# Substitutions in an antibody Fv against a winged helix-turn-helix domain

Target, a bacterial winged helix-turn-helix DNA-binding domain: MGSNAASGWTMFSNHAHVLICLVEDPTRTLREVAARVGITERAVQRIVSDLEEAEIVARQRVGRRNEYKLFLDKPLRHPLESHRTMAEVVALITQR

Starting Fv, numbered sequentially along each chain: VH: EVTLKESGPALVKPTQTLTLTCTFSGFSLEADRVGIGWIRQPPGKALEWLANIYYNGRKNYNPSLKNRLTISKDTSKNQVVLTMTNMDPVDTATYYCARIRQSSFDVWGQGTMVTVSS VL: DIQMTQSPSSLSASVGDRVTITCLASEDIRKQLAWYQQKPGKAPKLLIYAAKFLQSGVPSRFSGSGSGTDYTLTISSLQPEDFATYYCQQSLISPFTFGGGTKVEIK

Here is the predicted structure of the unmutated complex.
Amino acid sequence: MGSNAASGWTMFSNHAHVLICLVEDPTRTLREVAARVGITERAVQRIVSDLEEAEIVARQRVGRRNEYKLFLDKPLRHPLESHRTMAEVVALITQR
Amino acid sequence: EVTLKESGPALVKPTQTLTLTCTFSGFSLEADRVGIGWIRQPPGKALEWLANIYYNGRKNYNPSLKNRLTISKDTSKNQVVLTMTNMDPVDTATYYCARIRQSSFDVWGQGTMVTVSS
Amino acid sequence: DIQMTQSPSSLSASVGDRVTITCLASEDIRKQLAWYQQKPGKAPKLLIYAAKFLQSGVPSRFSGSGSGTDYTLTISSLQPEDFATYYCQQSLISPFTFGGGTKVEIK
Repeated sequence: MGSNAASGWTMFSNHAHVLICLVEDPTRTLREVAARVGITERAVQRIVSDLEEAEIVARQRVGRRNEYKLFLDKPLRHPLESHRTMAEVVALITQR
Repeated sequence: EVTLKESGPALVKPTQTLTLTCTFSGFSLEADRVGIGWIRQPPGKALEWLANIYYNGRKNYNPSLKNRLTISKDTSKNQVVLTMTNMDPVDTATYYCARIRQSSFDVWGQGTMVTVSS
Repeated sequence: DIQMTQSPSSLSASVGDRVTITCLASEDIRKQLAWYQQKPGKAPKLLIYAAKFLQSGVPSRFSGSGSGTDYTLTISSLQPEDFATYYCQQSLISPFTFGGGTKVEIK
């Protein structure tokens, strides 16, 4: 259920948080993303894999780092929210 | 091989409704999680985006053509249909359909010229 | 609505020249930008997606760059077959607007 622990719950999933980190800087390492989201690097790797499978992100090696391609016109996947896009969610959170 | 082809009338009279069909092959909207968009180009002028439809039925319309456009899909026929009401001579253009993949129009039909005149 | 201002509207250049075309968005489009090439009488062809990534089959002399509101298409060494009109398009937020186009003429 909802958490009674020290952390509490948030309205957006860590999938959304990882996506926002990559929108801010698509050259971030997954270690940097993990630190910023506050989860393990392994959890970030799983989330990025989910986003890649959904073709919301794709990675490309550029020099010594990955760079993430973002395809934000994709609809959200849950039926309650599929009339909206990733870009709209990102804009809601990141504008200003 | 991925192909798209536009079909519809070459001539339309003012005030009539234009119906264009995009018939595509070599991919599935639903299985490939892609979309189809419509773009027009008046002779000698720039490209103008009209409407999109995605695999899950989500639609977007150019608000400058407010209430004149309707887009729909028929998955069983591999077709997307655009209708545009109240045609005017300024709507004379080549009309294209194109596949939406990776946030871009990666494959285009050859286009169909529609002339609106009395 | 996000306006896409493309410049120049036309240019003339010689074979071998480096050509730069710019596209300015009215607000941050987060690299959600594509470049298209259109030759007379033909449908547009995708060159660049996500601001800087080459579509399969596009020659490496084409490159895209930019972020925020400012984006550039560069042709490093213009070839005779590059005579065309070039369009940018933002894909972040509907309406998914195109730029006004840049006609490239080869001297």

All structures and binding effects described here were computed, and none has been checked by experiment.

## VH Asn56Leu and VL Gln32Leu/Phe53Trp

VH Asn56 touched target Pro75, VL Gln32 hydrogen-bonded to the target backbone at Leu70 and Leu72, and VL Phe53 lay against Gln60 and Lys69. Relative to the reference, initially the starting Fv, the substitutions weakened the predicted association. No reliable complex emerged, perhaps because leucine cannot replace glutamine's hydrogen bonds.

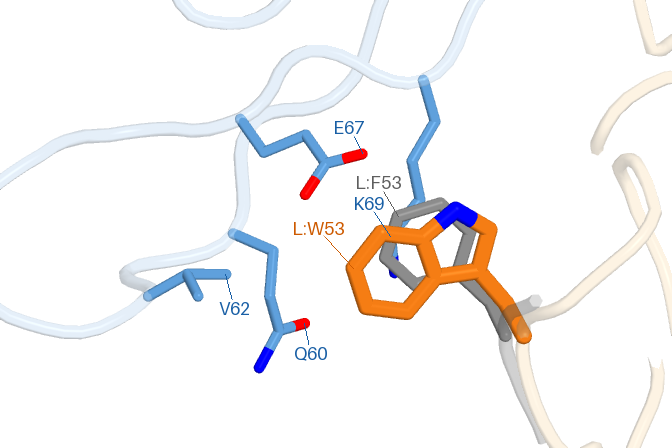
VL Phe53Trp, old side chain gray and new orange, with target Gln60, Val62, Glu67 and Lys69 in blue. The close-ups each come from a single predicted structure, whose polar contacts are dashed; some don't hold up in repeat predictions, and the text doesn't count them.

## VH Tyr55Leu/Arg58Ser and VL Glu27Ser

VH Tyr55 rested on target Pro75, VH Arg58 hydrogen-bonded to the His83 backbone, and VL Glu27 grazed Gln95. If tested, this mutant should come out behind the reference. Its placement was uncertain, but serine probably lacked the arginine's reach.

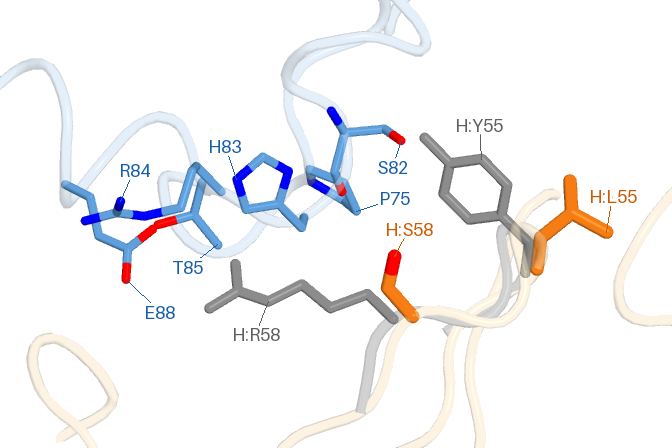
VH Tyr55Leu/Arg58Ser overlaid on the reference, near target Pro75, His83 and Arg84.

## VH Gln102Met and VL Lys52Ser

VH Gln102 leaned on target Phe71, and VL Lys52 formed a salt bridge with Glu67. The Fv bearing both substitutions underperformed the reference in the calculation. Without a dependable structure, the missing charge pair was only a plausible cause.

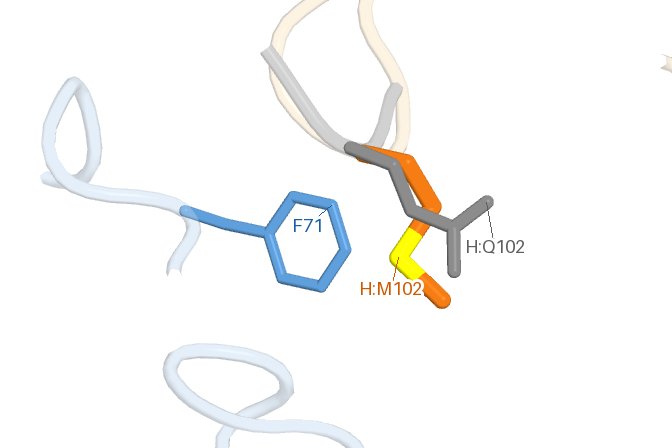
VH Gln102Met beside target Phe71.

## VH Gln102Met/Ser103Met and VL Arg30Asn

Both VH residues touched target Phe71, with Ser103 also hydrogen-bonding to Asp73; VL Arg30 met Val23 and Thr94. Predicted affinity was lower than the reference's. The binding mode was unresolved, though methionine may have been too bulky and apolar for the serine's site.

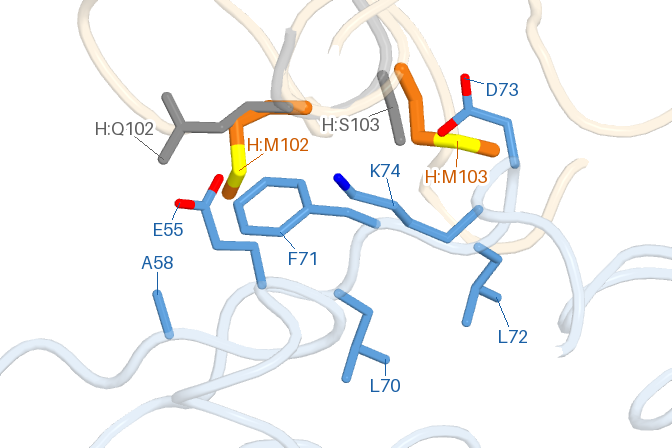
VH Gln102Met/Ser103Met superposed on the reference, near target Phe71 and Asp73.

## VH Tyr54Phe/Tyr55Asn and VL Lys52Arg

Both VH tyrosines contacted target Pro75, Tyr54 also hydrogen-bonding to Asp73, while VL Lys52 paired with Glu67. The mutant's affinity was estimated to be below that of the reference. It could not be placed reliably; removing the VH Tyr54 hydroxyl probably cost the target aspartate a partner.

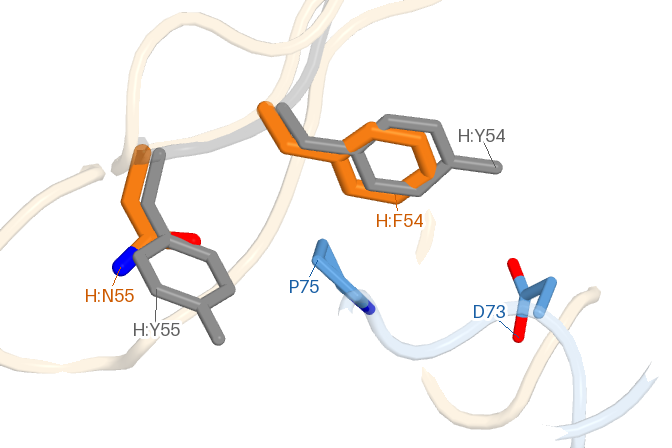
VH Tyr54Phe/Tyr55Asn overlaid on the reference, with target Asp73 and Pro75.

## VH Tyr55Lys/Ser103Thr and VL Leu92Ile

VH Tyr55 touched target Pro75, VH Ser103 bonded to Asp73, and VL Leu92 sat against Leu72 and Ala87. Compared with the reference, these changes weakened the modelled association. The geometry remained uncertain, but threonine and isoleucine both branch near the backbone and may have fitted poorly.

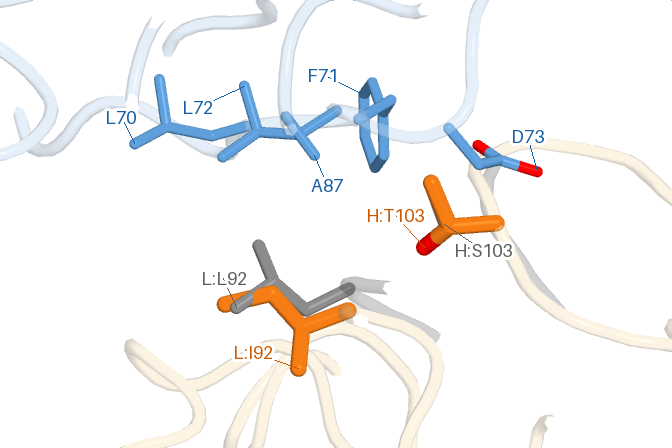
VH Ser103Thr and VL Leu92Ile in the reference pose, with target Leu72, Asp73 and Ala87.

## VL Gln32Tyr/Tyr49Leu/Phe53Asp

VL Gln32 held the target backbone, framework VL Tyr49 hydrogen-bonded to target Lys69 and touched Phe71, and VL Phe53 covered Gln60 and Lys69. In an experiment, this mutant would be expected to trail the reference. No convincing arrangement was found, possibly because the glutamine amide and both rings around target Lys69 were gone.

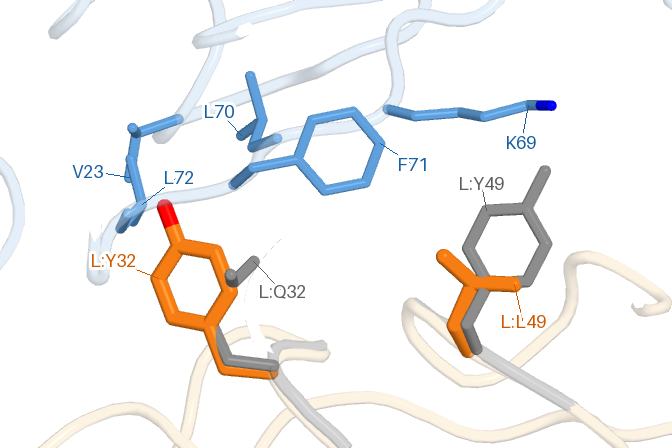
VL Gln32Tyr/Tyr49Leu superposed on the reference, along target Lys69 to Leu72.

## VH Gln102Met/Ser103Gly and VL Gln32Lys

The original residues together engaged the target stretch from Leu70 to Asp73. The Fv carrying these substitutions was predicted to underperform the reference. Its contacts could not be assigned, although glycine lacks serine's hydroxyl, and lysine cannot both donate and accept hydrogen bonds as glutamine does.

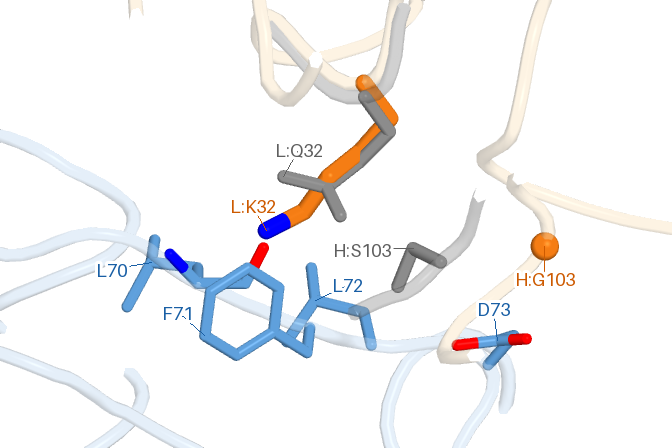
VH Ser103Gly and VL Gln32Lys in the reference pose, along target Leu70 to Asp73.

## VH Arg33Trp/Arg58Leu/Ile100Thr

VH Arg33 made a backbone hydrogen bond with target Lys74, VH Arg58 contacted His83 and Arg84, and VH Ile100 brushed Asp73. Against the reference, computed affinity was lower. No trustworthy pose resulted; exchanging two arginines for hydrophobic residues may have suited this polar loop poorly.

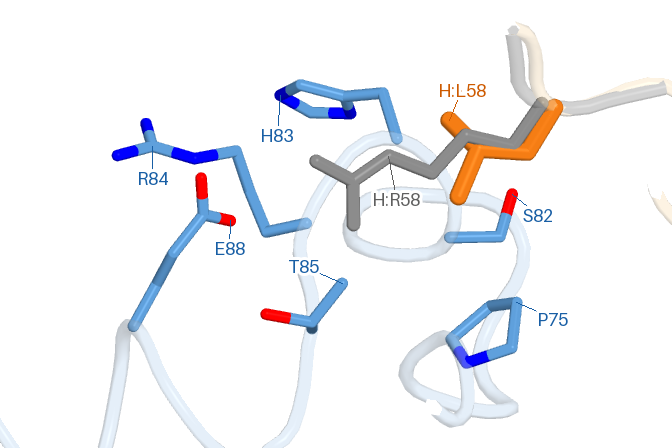
VH Arg58Leu overlaid on the reference, near target Pro75, His83 and Arg84.

## VH Tyr55Arg/Asn56Ser and VL Gln32Ile

Both VH residues lay against target Pro75, while VL Gln32 bonded to the Leu70 and Leu72 backbone. Estimated affinity fell short of the reference's. The complex was poorly defined, and loss of the glutamine's hydrogen bonds was again a suspect.

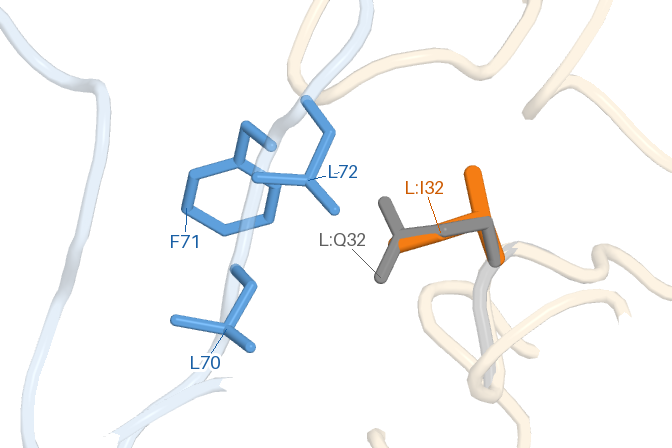
VL Gln32Ile superposed on the reference, with target Leu70, Phe71 and Leu72.

## VL Lys31Arg/Phe53Trp/Ile93Leu

VL Lys31 had no consistent partner, VL Phe53 touched target Gln60 and Lys69, and VL Ile93 met Ala87 and Glu88. Relative to the reference, the substitutions greatly strengthened the predicted association, and this mutant became the reference.

VL Arg31 reached target Pro26, VL Trp53 spread onto Val62 and Glu67, and VL Leu93 retained Ala87. A salt bridge between VH Arg101 and target Glu55 disappeared. The larger indole probably covered the target's strands better, though it could not be credited alone and had also appeared in an unfavorable combination with VL Gln32Leu and VH Asn56Leu.

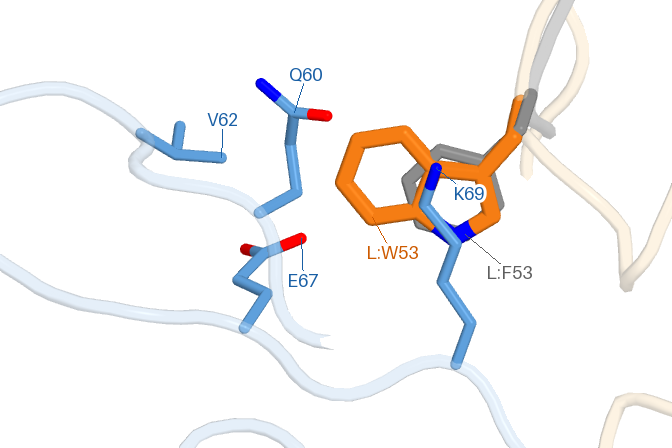
VL Phe53Trp with target Gln60, Val62, Glu67 and Lys69.

## VH Arg33Ile/Ser103Val

VH Arg33 had made a backbone hydrogen bond with target Lys74, and VH Ser103 had bonded to Asp73. If assayed, the mutant should fall far behind the reference. It had no well-defined pose; valine may have put a methyl group where the aspartate needed a hydroxyl.

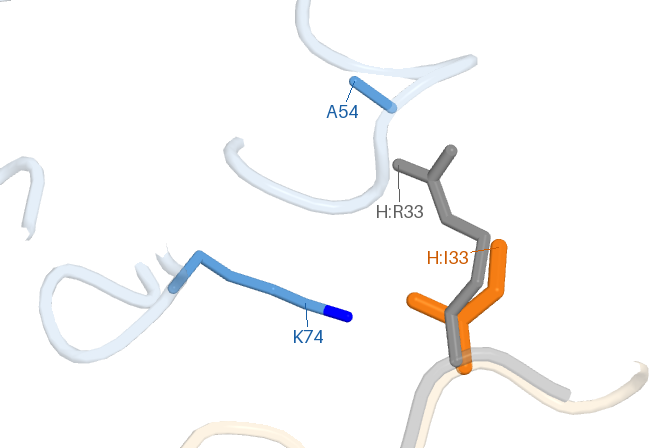
VH Arg33Ile overlaid on the reference, near target Ala54 and Lys74.

## VH Gln102Asn and VL Arg30Tyr/Gln32Trp

VH Gln102 touched target Phe71, VL Arg30 contacted Val23 and Thr94, and VL Gln32 held the Leu70 and Leu72 backbone. This Fv greatly underperformed the reference in the prediction. Its orientation was uncertain, but a bulky indole seemed unlikely to reproduce the glutamine's backbone pairing.

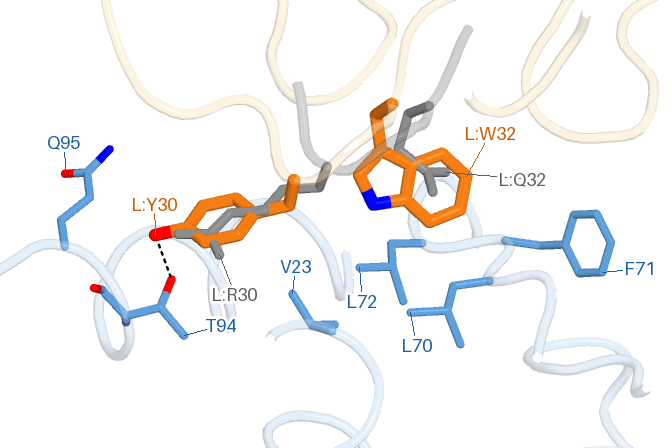
VL Arg30Tyr/Gln32Trp with target Val23, Leu70, Leu72 and Thr94.

## VH Gln102Arg and VL Arg30Tyr/Leu92Phe

VH Gln102 rested on target Phe71, VL Arg30 touched Val23 and hydrogen-bonded to Thr94, and VL Leu92 met Leu72 and Ala87. Predicted affinity was higher than the reference's, and all three substitutions were carried forward.

VL Tyr30 preserved the arginine's contacts and added target Val90, while VL Phe92 extended to Val90 and Ala91. VL Glu27 gained a hydrogen bond to target Gln95. VH Arg102 stayed on target Phe71 but approached the positively charged Lys69. Fuller aromatic coverage of the hydrophobic helical surface probably outweighed any repulsion.

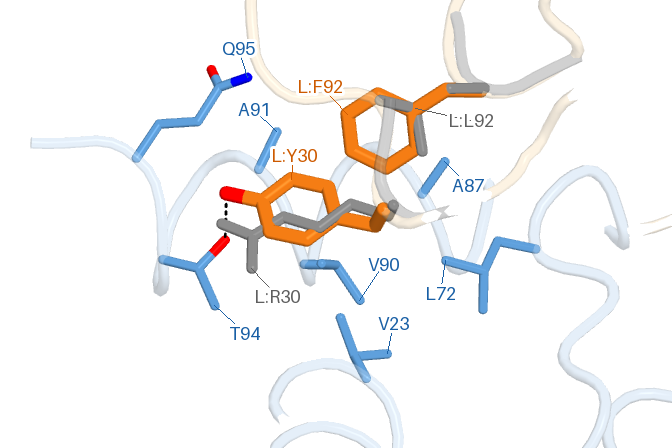
VL Arg30Tyr/Leu92Phe with target Val23, Leu72, Val90, Ala91 and Thr94.

## VL Arg31Trp/Lys52Tyr/Ser91His

VL Arg31 lay on target Pro26, VL Lys52 paired with Glu67, and VL Ser91 skimmed Asp73. The mutant's affinity was estimated to be far below that of the reference.

VL Trp31 kept target Pro26, VL Tyr52 leaned on Lys69, and VL His91 hydrogen-bonded to Asp73. VH Arg101 also regained target Glu55. However, the Glu67 salt bridge vanished, as did hydrogen bonds from VL Tyr49 to target Lys69 and VL Glu27 to Gln95. These losses may have mattered more than the gains.

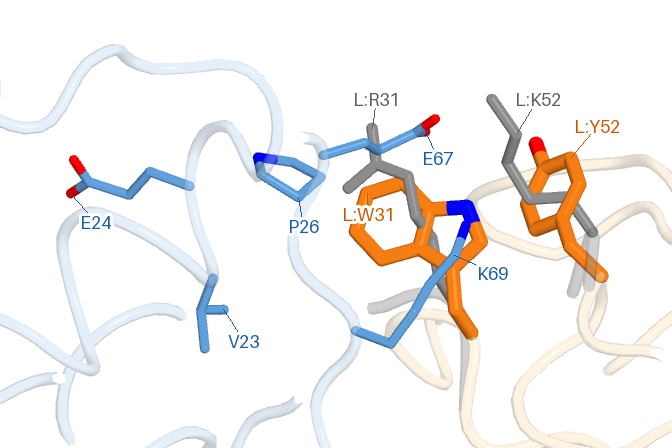
VL Arg31Trp/Lys52Tyr with target Pro26, Glu67 and Lys69.

## VH Asn56Glu and VL Phe96Trp

VH Asn56 contacted target Pro75, whereas VL Phe96 made no lasting contact. Compared with the reference, the pair strengthened the modelled association and was retained.

VL Trp96 now reached target Asp73, and VH Arg58 moved its hydrogen bond from the His83 backbone to that of Asp73. VH Glu56 only grazed target Pro75, which VH Tyr55 no longer touched. Closer engagement around the aspartate was a likely benefit, although neither substitution was examined alone.

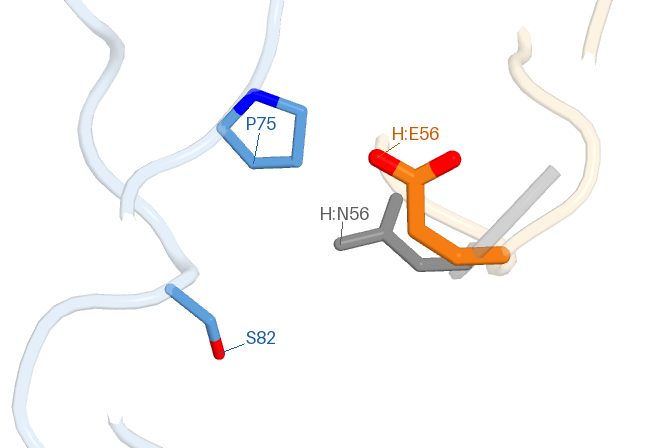
VH Asn56Glu near target Pro75 and Ser82.

## VH Ser103Gln and VL Trp53Phe

VH Ser103 touched target Phe71 and bonded to Asp73; VL Trp53 spanned Gln60, Val62, Glu67 and Lys69. If tested, this mutant should come out far behind the reference.

VH Gln103 made new hydrogen bonds to the target backbone at Leu72 and Asp73, but VH Tyr54 lost its packing against Asp73, and VL Phe53 missed Val62. The smaller ring, crowding by glutamine, or both could have been responsible.

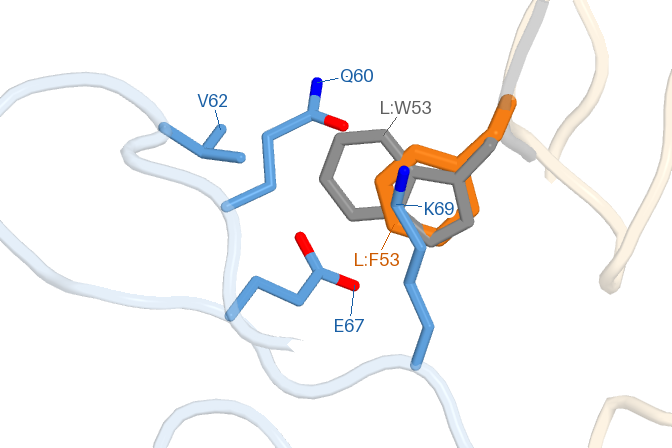
VL Trp53Phe with target Gln60, Val62, Glu67 and Lys69.

## What the target wants from a binder

The best design combined VH Asn56Glu/Gln102Arg with VL Arg30Tyr/Lys31Arg/Phe53Trp/Leu92Phe/Ile93Leu/Phe96Trp. It had a confidently modelled interface and was predicted to bind far better than the starting Fv.

Its sequence: VH: EVTLKESGPALVKPTQTLTLTCTFSGFSLEADRVGIGWIRQPPGKALEWLANIYYEGRKNYNPSLKNRLTISKDTSKNQVVLTMTNMDPVDTATYYCARIRRSSFDVWGQGTMVTVSS VL: DIQMTQSPSSLSASVGDRVTITCLASEDIYRQLAWYQQKPGKAPKLLIYAAKWLQSGVPSRFSGSGSGTDYTLTISSLQPEDFATYYCQQSFLSPWTFGGGTKVEIK

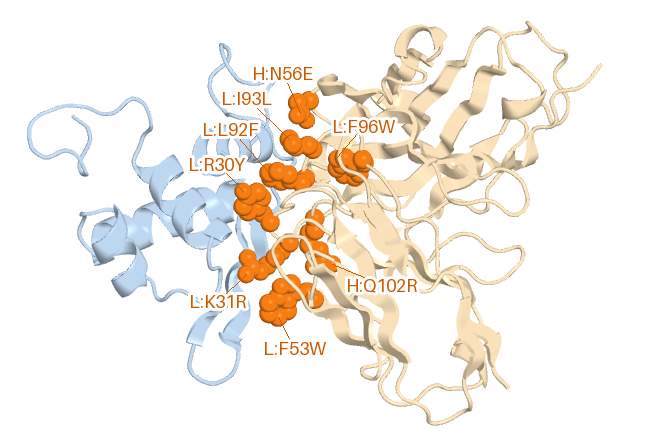
The final complex, target pale blue and Fv pale orange, with substituted side chains as orange spheres.

The predictions favored a polar core along target Lys69 to Asp73: an amide at VL 32 to pair with the backbone, and hydroxyls from VL Tyr49 for Lys69 and from VH Tyr54 and Ser103 for Asp73. Long basic side chains supported it, with VH Arg58 reaching the target backbone and VL Lys52 pairing with Glu67.

Around that core, they favored large aromatics: VL Trp53 over the target's strands, VL Tyr30 and Phe92 on the helical patch around Val90, and VL Trp96 beside Asp73.

They argued against replacing VL Gln32, VL Lys52, VH Arg58 or the small VH Ser103, since every mutant that did so fared worse, even when it made new hydrogen bonds. Because substitutions always came in groups, each of these preferences remains an inference.